The starting design is an antibody Fv set against UPF0102 protein HNR46_000761 from Verrucomicrobiota. Its heavy-chain loops gather around the end of a target helix, while its light-chain loops reach a neighbouring strand. Every structure and binding outcome here is computed, not measured.

Target: MKTSRGESLTPAEVGRLGERVAKAWIRAQGAKVLACNFRAPGGGEVDIVARQGALLLFVEVKTRTREGFGRPLDAVNRDKRRLIRRGANEWLRLLGRRDFPWRYDVLEILLTDGERPRVNSVENVSLEES

Starting design: VH: QVQLQESGPGLVAPSQSLSITCTVSGFSLTSNHVNWVRQPPGKGLEWLGMILYDGDTYYNSALKSRLSISKDNSKSQVFLKMNSLHTDDTARYYCAREDEFLLDYWGQGTTVTVSS VL: DIVLTQSPASLSASVGETVTITCRASGNIGELLAWYQQKQGKSPQLLVYYADELADGVPSRFSGSGSGTQYSLKINSLQPDDFGSYYCQHTGEFPYTFGGGTKLEIK

Structure prediction before any mutation:
């Protein structure tokens, strides 16, 4: 991935750009972004917390720079699911609304040189252990 | 309607302990968090700590060794205790309700003066 | 701990002017930032939450903005009731912290 001036982006810069695209996309869907990069006191992290009407969205952002190179859809392993579930539960605890409706989404961002970002939303991904 | 009211000792000697009670009405301590904030005369706001609806507590890092926050849900009271007082602890002490990460209702505060 | 640095520390302005107060965080607080107004002799009052949402009853001449580590409060067309102190506060991680404050005085 390169800047408009042809310089290569670092992995960190790619990640920040993907987060910016993800926030813009979420807002375009009519959701309000409430927090980014939430770090729970007891562990766990959530990339984006958003509200769409009465529903909380916990969103993981996966940014890539090569089309067709995907990880399997089940790439979210058991440890990752636990970490995300902990983060979501801690958000709800700090919010003070334990029974607030919520779901977990994965937002895949493809960044291609000279093109608009492409966004693929995978809604309501299960956080249950399998 | 949501209300919070602080009650404290007014004047306290250095090295003693401070105890302030926040009495709340219009909401349940099992539904919302309560924060403590102080303001020295002529200075800014300083977050002291909080107690969550479930009883967990978090504290200002610099003051943690001297602070204790507790509550009695049935009496609608939250308690702030601070040990080993210094004259620099002279301030107006507020309690505030936290809802959805917001301090949306504040008490009017109680002034504590630490002086010999 | 996250340090919030407010600028300016004090500001003189006339009624009708537009002012901007900034709040810079020492680390990313994820838009979990609120602004409070404190009029002399009174308790603080919530103005803005989640960086850019106005609290109920706050006039639309107030607006918040920002993300990541950089945040601003803008007051258009200052009114006499707007003079006082302003504080940013984050809830992005523990401990919560306040900015050092901005005192807005009539010129």
């Amino acid at each position: 991935m390169k800047t408009s001036r042809g310089e290569s982006l670092t992995p960190a810069e790619v990640g920040r750009l993907g987060e910016r695209v993800a926030k813009a996309w979420i807002r375009a869907q009519g959701a309000k972004v409430l927090a980014c990069n939430f770090r729970a006191p007891g562990g766990g992290e959530v990339d984006i917390v958003a509200r769409q009407g009465a529903l909380l969205l916990f969103v993981e952002v996966k940014t890539r720079t090569r089309e067709g190179f995907g990880r399997p859809l089940d790439a979210v392993n058991r440890d990752k699911r636990r970490l995300i579930r902990r983060g979501a539960n801690e958000w709800l605890r700090l919010l003070g609304r334990r029974d607030f409706p919520w779901r977990y989404d994965v937002l895949e961002i493809l960044l291609t040189d000279g093109e608009r970002p492409r966004v693929n939303s995978v809604e309501n991904v299960s956080l249950e252990e399998s | 309607q949501v209300q919070l009211q602080e009650s404290g000792p007014g004047l306290v000697a250095p090295s003693q302990s401070l105890s302030i009670t926040c009495t709340v009405s219009g909401f349940s301590l099992t539904s919302n968090h309560v924060n403590w904030v102080r303001q020295p005369p002529g200075k800014g706001l300083e977050w002291l700590g909080m107690i969550l609806y479930d009883g967990d507590t978090y504290y200002n890092s610099a003051l943690k060794s001297r602070l204790s926050i507790s509550k009695d849900n049935s009496k609608s009271q939250v308690f702030l205790k601070m040990n080993s007082l210094h004259t620099d602890d002279t301030a107006r002490y507020y309690c505030a309700r936290e809802d959805e990460f917001l301090l949306d209702y504040w008490g009017q505060g109680t002034t504590v003066t630490v002086s010999s | 701990d996250i340090v919030l640095t407010q600028s300016p520390a004090s500001l003189s302005a006339s009624v009708g002017e537009t002012v901007t107060i900034t709040c810079r965080a020492s680390g990313n607080i994820g838009e979990l930032l609120a602004w409070y107004q404190q009029k002399q002799g009174k308790s603080p009052q919530l103005l803005v939450y989640y960086a850019d949402e106005l609290a109920d009853g706050v006039p639309s001449r107030f607006s918040g903005s920002g993300s990541g580590t950089q945040y601003s409060l803008k007051i258009n067309s200052l009114q006499p009731d707007d003079f006082g102190s302003y504080y940013c506060q984050h809830t992005g991680e523990f401990p919560y912290t306040f900015g050092g404050g901005t005192k807005l005085e009539i010129k």

Numbering runs sequentially along each chain. Heavy-chain Asp54 and Asp56 form salt bridges with target Arg93, and heavy-chain Phe101 rests against target Trp91, Leu94 and Leu95. Light-chain Asp52 and Glu53 pair with target Lys32. Each variant is built on the incumbent, the best design so far, and compared with it.

## Variant 1

Heavy-chain Asp54Tyr removes a partner of target Arg93, and light-chain Glu93Ile replaces a residue without steady contact. How does predicted affinity compare?

Result: It falls far short of the incumbent's. No reliable pose emerges. Losing an acid beside the arginine is a plausible cause, though neither substitution is tested alone.

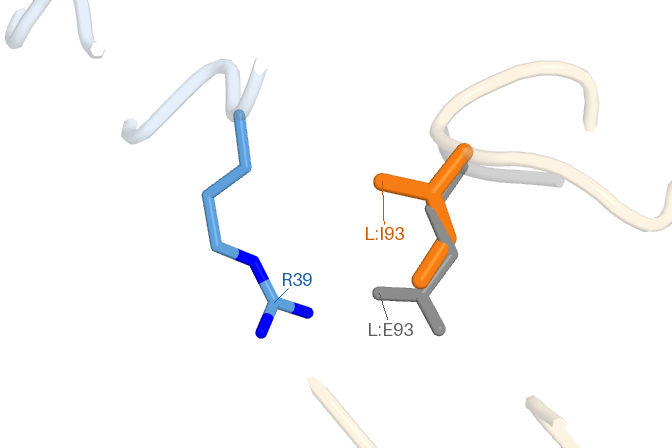
Light-chain Glu93Ile overlaid on the earlier pose near target Arg39, with the old side chain gray, the new orange and the target blue. These views use one predicted model apiece and draw its polar contacts as dashes; the discussion ignores those that don't recur across predictions.

## Variant 2

Heavy-chain Tyr53His changes a ring lying against target Arg93, Gly96 and Arg98, while heavy-chain Asp56Glu lengthens an Arg93 partner. Is this affinity-enhancing, affinity-reducing or neutral?

Result: Affinity-reducing, as modelled. His53 contacts only Arg93, and Glu56 merely grazes it. Keeping the charge apparently does not guarantee a salt bridge.

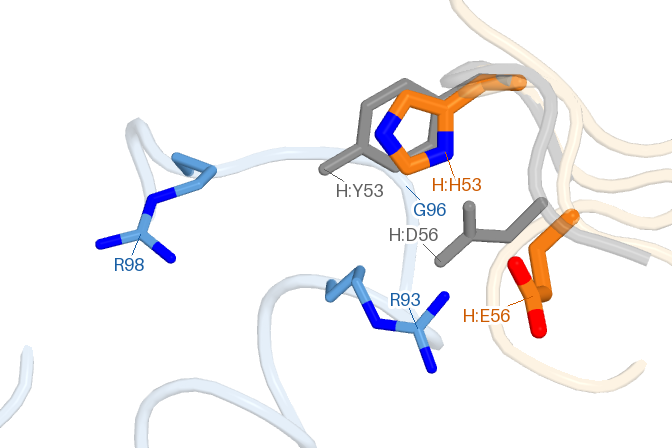
Heavy-chain Tyr53His and Asp56Glu with target Arg93, Gly96 and Arg98.

## Variant 3

Heavy-chain Tyr58Asp replaces a ring that touches target Pro41 and hydrogen-bonds to target Arg93. How does it fare?

Result: Better, by prediction, and it becomes the incumbent. Asp58 holds no steady contact, and some packing disappears elsewhere. However, heavy-chain Glu100 and light-chain Glu31 gain backbone hydrogen bonds to target Leu95 and Leu34 respectively, and Glu31 pairs with target Lys32. The benefit may be indirect.

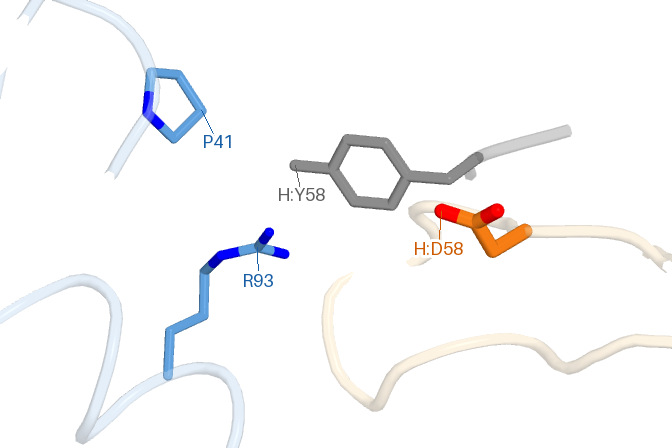
Heavy-chain Tyr58Asp with target Pro41 and Arg93.

## Variant 4

Heavy-chain Leu52Ile alters a residue brushing target Arg93 and Leu94. Light-chain Tyr49Arg changes a framework residue without steady contact, and light-chain Glu53Leu removes salt bridges to target Lys32 and Arg51. Would this bind less well?

Result: Yes, much less well in the prediction. The model finds no dependable pose. Removing an acid and adding a base may suit this positive patch poorly.

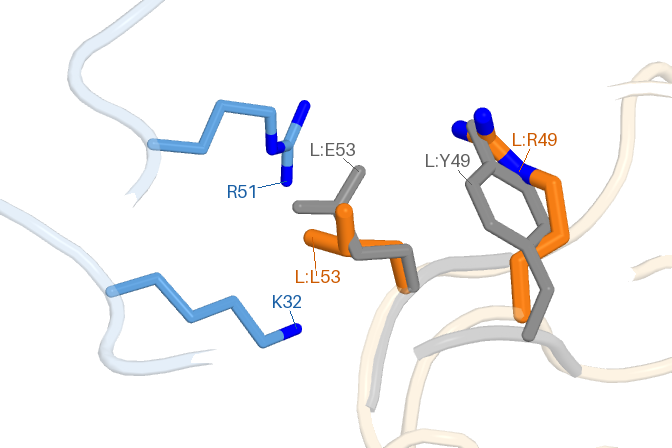
Light-chain Glu53Leu and Tyr49Arg overlaid on the earlier pose, with target Lys32 and Arg51.

## Variant 5

Heavy-chain Ser31Thr and light-chain Ile29Val alter residues grazing target Gly96 and Leu34 respectively. Light-chain Phe94Thr removes a ring from target Leu94. Is binding tightened or loosened?

Result: Greatly loosened, by the look of the model. Thr31 still grazes Gly96, but Val29 and Thr94 lose contact, and heavy-chain Glu100 loses its backbone bond. Reduced hydrophobic cover may contribute.

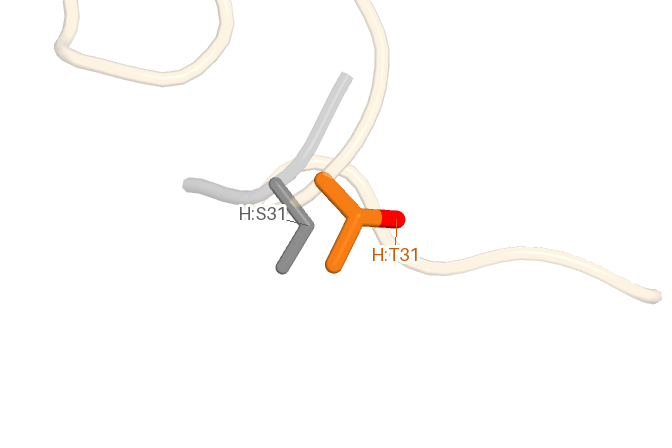
Heavy-chain Ser31Thr, with no target residue close enough to draw.

## Variant 6

Heavy-chain Asn32Tyr and Asp58Tyr replace residues lacking steady contact, and heavy-chain Glu98Met replaces one skimming target Leu94. How does predicted affinity compare?

Result: It surpasses the incumbent's, and all three substitutions carry forward. Tyr32 lies against target Arg97, the restored Tyr58 hydrogen-bonds to target Arg93, and Met98 brushes target Leu94 through Arg97. Heavy-chain Tyr53 also reaches Arg97. Aromatic rings suit arginine's flat face, but the credit cannot be divided.

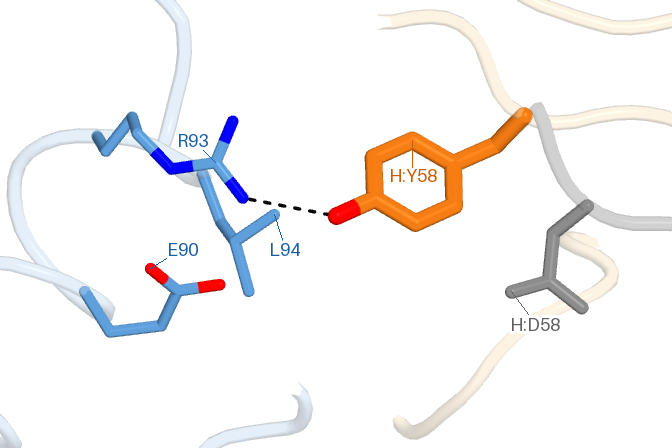
Heavy-chain Asp58Tyr with target Glu90, Arg93 and Leu94.

## Variant 7

Heavy-chain Asp56Ser removes an acid from target Arg93. Heavy-chain Glu100Pro replaces a residue that pairs with target Arg51, touches target Phe100 and bonds to target Leu95 through its backbone. Enhancing, reducing or neutral?

Result: Strongly affinity-reducing, as computed. Ser56 scarcely reaches Arg93, and Pro100 only rests on Leu95. Proline lacks both the charge and a backbone NH, which probably compounds the loss.

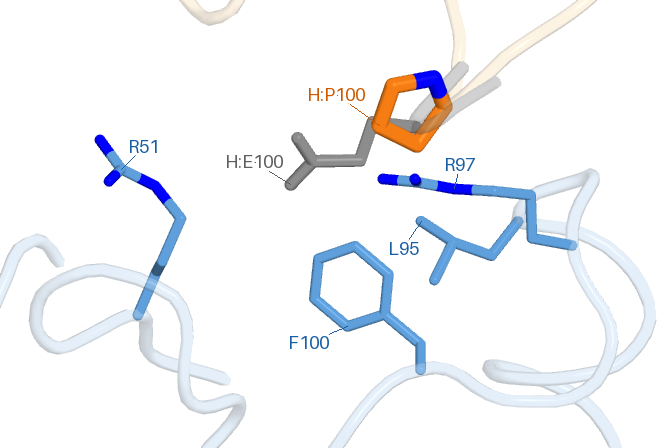
Heavy-chain Glu100Pro with target Arg51, Leu95, Arg97 and Phe100.

## Variant 8

Light-chain Gly92Ser adds a side chain at a position without steady target contact. How does it fare?

Result: Worse, by prediction. Ser92 makes no steady contact either. Other residues gain packing while heavy-chain Tyr53 leaves target Arg97, so the contacts offer no clear explanation.

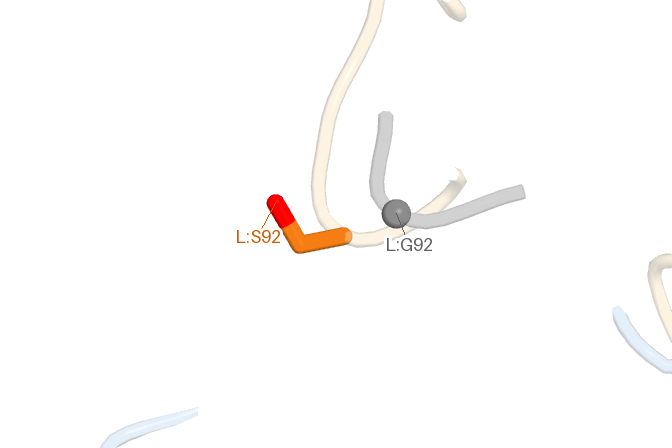
Light-chain Gly92Ser, with no target residue within drawing range.

## Variant 9

Heavy-chain Asp56Gln and Asp99Glu alter salt-bridge partners of target Arg93 and Arg97 respectively. Light-chain Tyr50Thr removes a ring from target Leu34 and Arg51. Would this bind less well?

Result: Yes, it is expected to. Gln56 only skims Arg93, and Glu99 loses contact. Thr50 adds a hydrogen bond to target Lys32 but gives up the ring's packing. New polar contacts apparently cannot offset these losses.

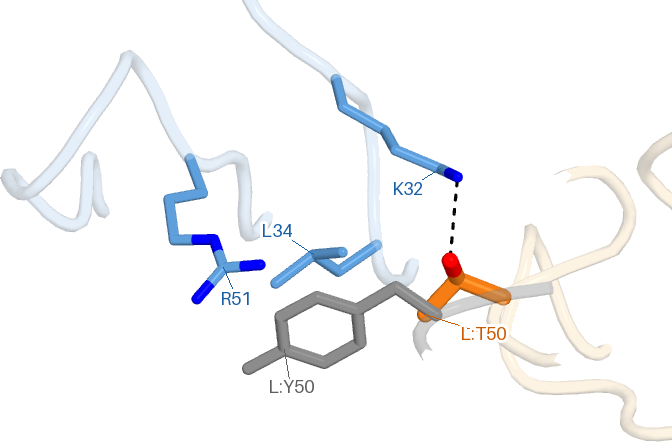
Light-chain Tyr50Thr with target Lys32, Leu34 and Arg51.

## Variant 10

Heavy-chain Asp56Asn keeps the shape of this partner of target Arg93 but removes its charge. Is binding tightened or loosened?

Result: Loosened, according to the model. Asn56 hardly meets Arg93. This lone substitution suggests that charge matters, and the earlier glutamate hints that length does too.

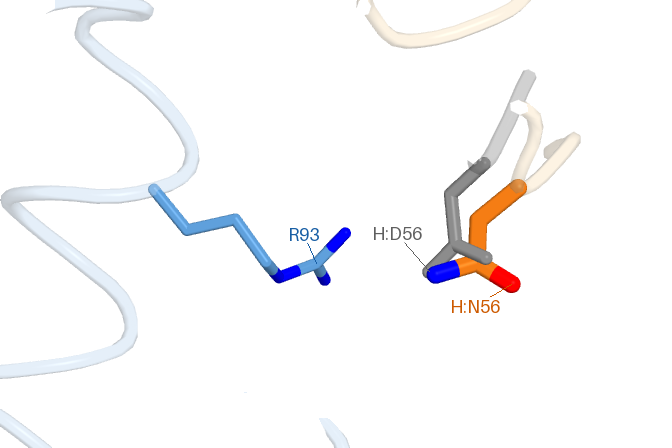
Heavy-chain Asp56Asn with target Arg93.

## Variant 11

Heavy-chain Ser31Ala removes a hydroxyl from a residue bonded backbone to backbone with target Arg98. How does predicted affinity compare?

Result: It closely matches the incumbent's, so Ser31 stays. Ala31 keeps the bond, suggesting that the hydroxyl contributes little.

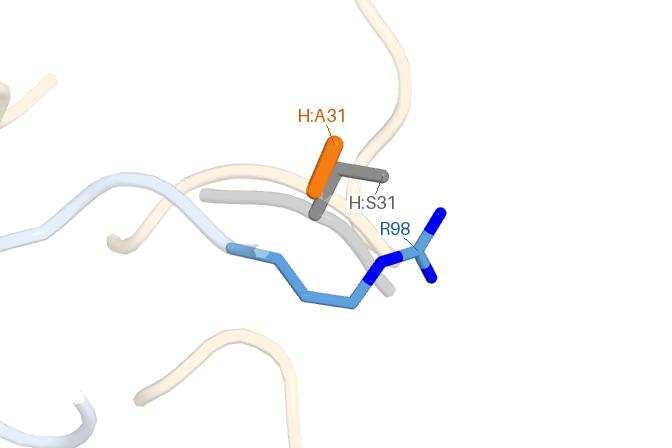
Heavy-chain Ser31Ala with target Arg98.

## Variant 12

Heavy-chain Met98Val shortens a side chain brushing target Leu94 through Arg97. Enhancing, reducing or neutral?

Result: Neutral, as modelled, and Met98 stays. Val98 has no steady contact, so those glancing touches seem dispensable.

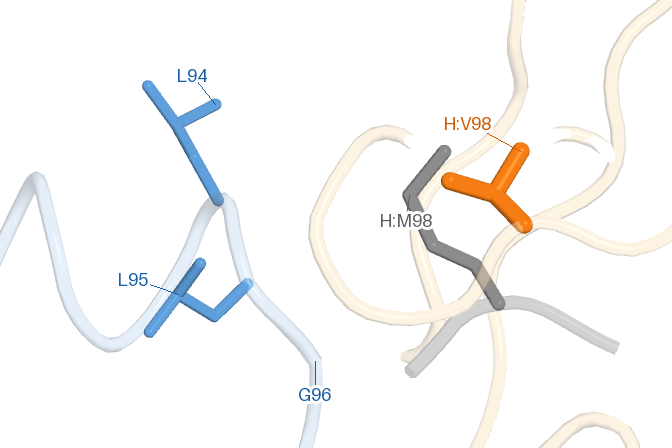
Heavy-chain Met98Val with target Leu94, Leu95 and Gly96.

## Variant 13

Light-chain Glu31Met replaces a residue that pairs with target Lys32 and holds target Leu34 by packing and a backbone bond. Light-chain Gly92Ser again changes a noncontacting position. How does this fare?

Result: About equally, by prediction, and neither is kept. Met31 retains both Leu34 contacts without the salt bridge, and Ser92 remains uninvolved. Since Gly92Ser alone fares worse, methionine may compensate, though the contacts do not show how.

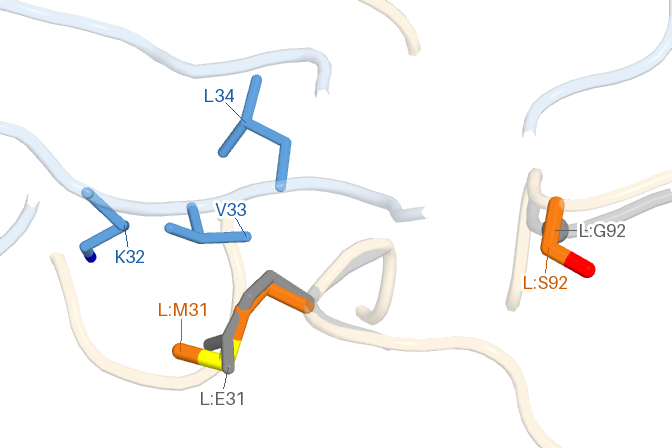
Light-chain Glu31Met and Gly92Ser with target Lys32, Val33 and Leu34.

## Variant 14

Heavy-chain Ser31Ile alters the backbone partner of target Arg98. Heavy-chain Tyr32Met and Asp99Ser remove a ring and a salt bridge from target Arg97. Would this bind less well?

Result: Yes, less well in the prediction. Ile31 loses the backbone bond, Met32 loses contact, and Ser99 only grazes target Leu95 and Arg97. Heavy-chain Tyr53 also leaves Arg97, so a weakened hold on this loop is the likely cause.

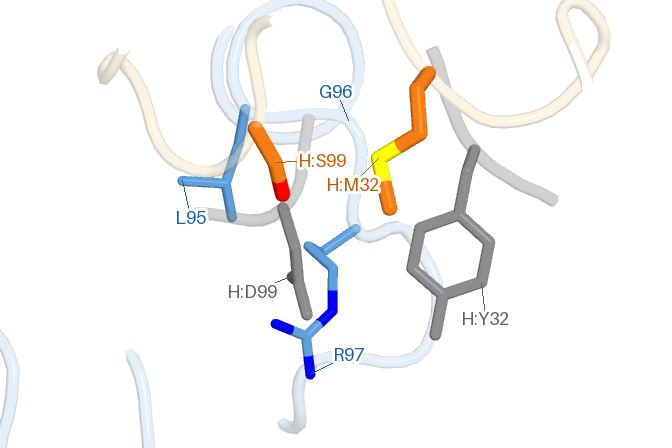
Heavy-chain Asp99Ser and Tyr32Met with target Leu95, Gly96 and Arg97.

## Variant 15

Heavy-chain Tyr58Trp changes a hydrogen-bond partner of target Arg93. Light-chain Leu32Phe enlarges a residue against target Trp91, and light-chain Asp52Gln removes a salt bridge to target Lys32. Is binding tightened or loosened?

Result: Sharply loosened, as computed. No trustworthy pose is found. Crowding, lost charge or both could be responsible.

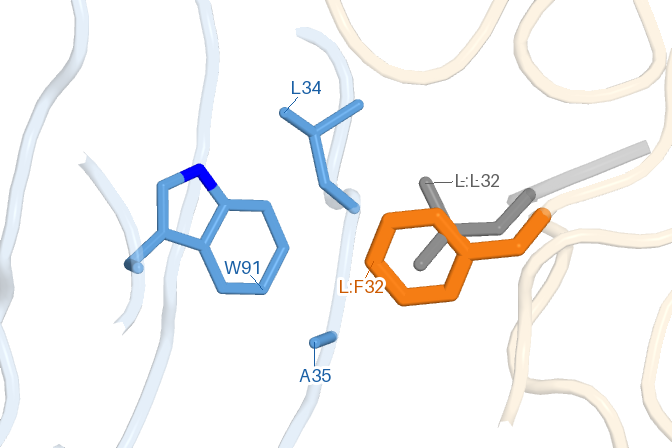
Light-chain Leu32Phe with target Leu34, Ala35 and Trp91.

## Variant 16

Light-chain Leu32Thr shrinks the residue against target Trp91, and light-chain Tyr49Pro replaces a framework ring skimming target Arg51. How does predicted affinity compare?

Result: It exceeds the incumbent's, and both substitutions carry forward. Thr32 contacts target Leu34 as well as Trp91, while Pro49 has no steady contact. Light-chain Glu31 gains a salt bridge to target Arg27 and moves its backbone bond from Leu34 to target Val33. Smaller residues may let the light chain settle better, though neither is tested alone.

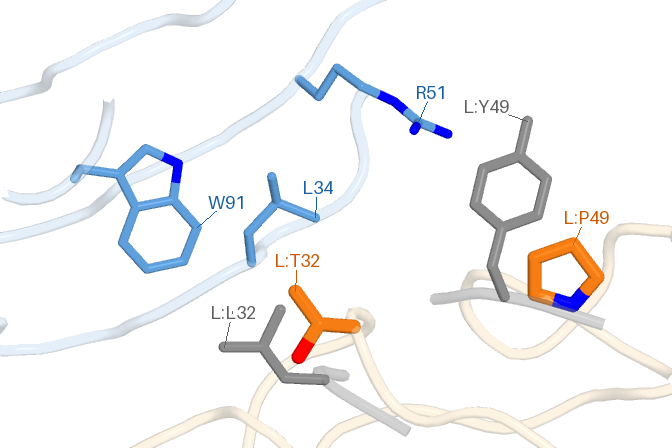
Light-chain Leu32Thr and Tyr49Pro with target Leu34, Arg51 and Trp91.

## Variant 17

Heavy-chain Tyr53Leu replaces the ring lying against target Arg93, Gly96 and Arg97. Enhancing, reducing or neutral?

Result: Affinity-reducing, as modelled. Leu53 keeps only Gly96, and several light-chain contacts slip. Like histidine earlier, leucine seems too small to span this surface.

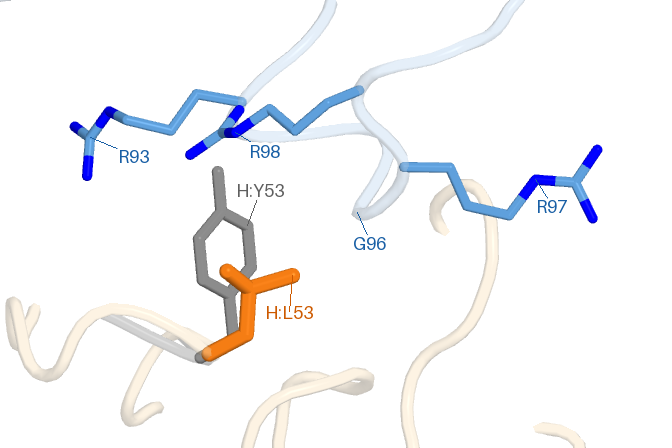
Heavy-chain Tyr53Leu with target Arg93, Gly96, Arg97 and Arg98.

## What the predictions favor

The best design is variant 16, with a confidently modelled interface and far better predicted binding than the start. It carries heavy-chain Asn32Tyr and Glu98Met with light-chain Leu32Thr and Tyr49Pro.

Final design: VH: QVQLQESGPGLVAPSQSLSITCTVSGFSLTSYHVNWVRQPPGKGLEWLGMILYDGDTYYNSALKSRLSISKDNSKSQVFLKMNSLHTDDTARYYCARMDEFLLDYWGQGTTVTVSS VL: DIVLTQSPASLSASVGETVTITCRASGNIGETLAWYQQKQGKSPQLLVPYADELADGVPSRFSGSGSGTQYSLKINSLQPDDFGSYYCQHTGEFPYTFGGGTKLEIK

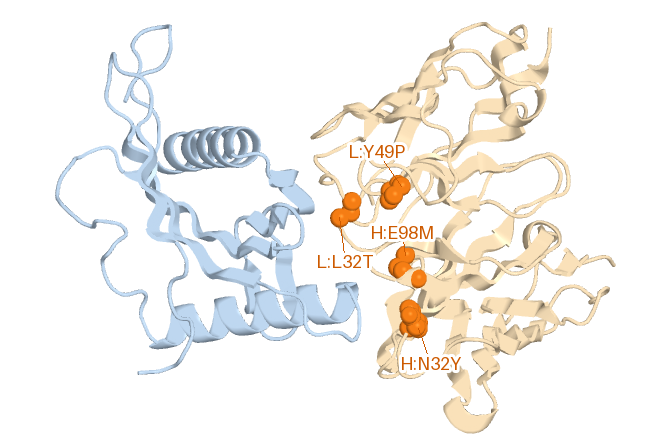
The final complex, with the target pale blue, the binder pale orange and side chains differing from the start as orange spheres.

The predictions favor acids and aromatic rings around the target's basic residues. Target Arg93 is held by heavy-chain Asp54, Asp56, Tyr53 and Tyr58, with the clearest evidence for a short acid at 56 and a large ring at 53. Heavy-chain Asp99 and Glu100 pair with target Arg98, while light-chain Glu31, Asp52 and Glu53 meet the patch of target Arg27, Lys32 and Arg51.

Target Trp91, Leu94, Leu95 and Leu34 take nonpolar cover from heavy-chain Phe101 and light-chain Phe94, Tyr50 and the compact Thr32. Heavy-chain 31 tolerates alanine, and heavy-chain 98 valine.

The predictions disfavor neutralizing heavy-chain Asp56, shrinking heavy-chain Tyr53 or introducing light-chain Gly92Ser alone. Combined substitutions also caution, less conclusively, against removing the heavy-chain Asp54 or light-chain Asp52 and Glu53 charges, placing proline at heavy-chain 100, or enlarging light-chain 32.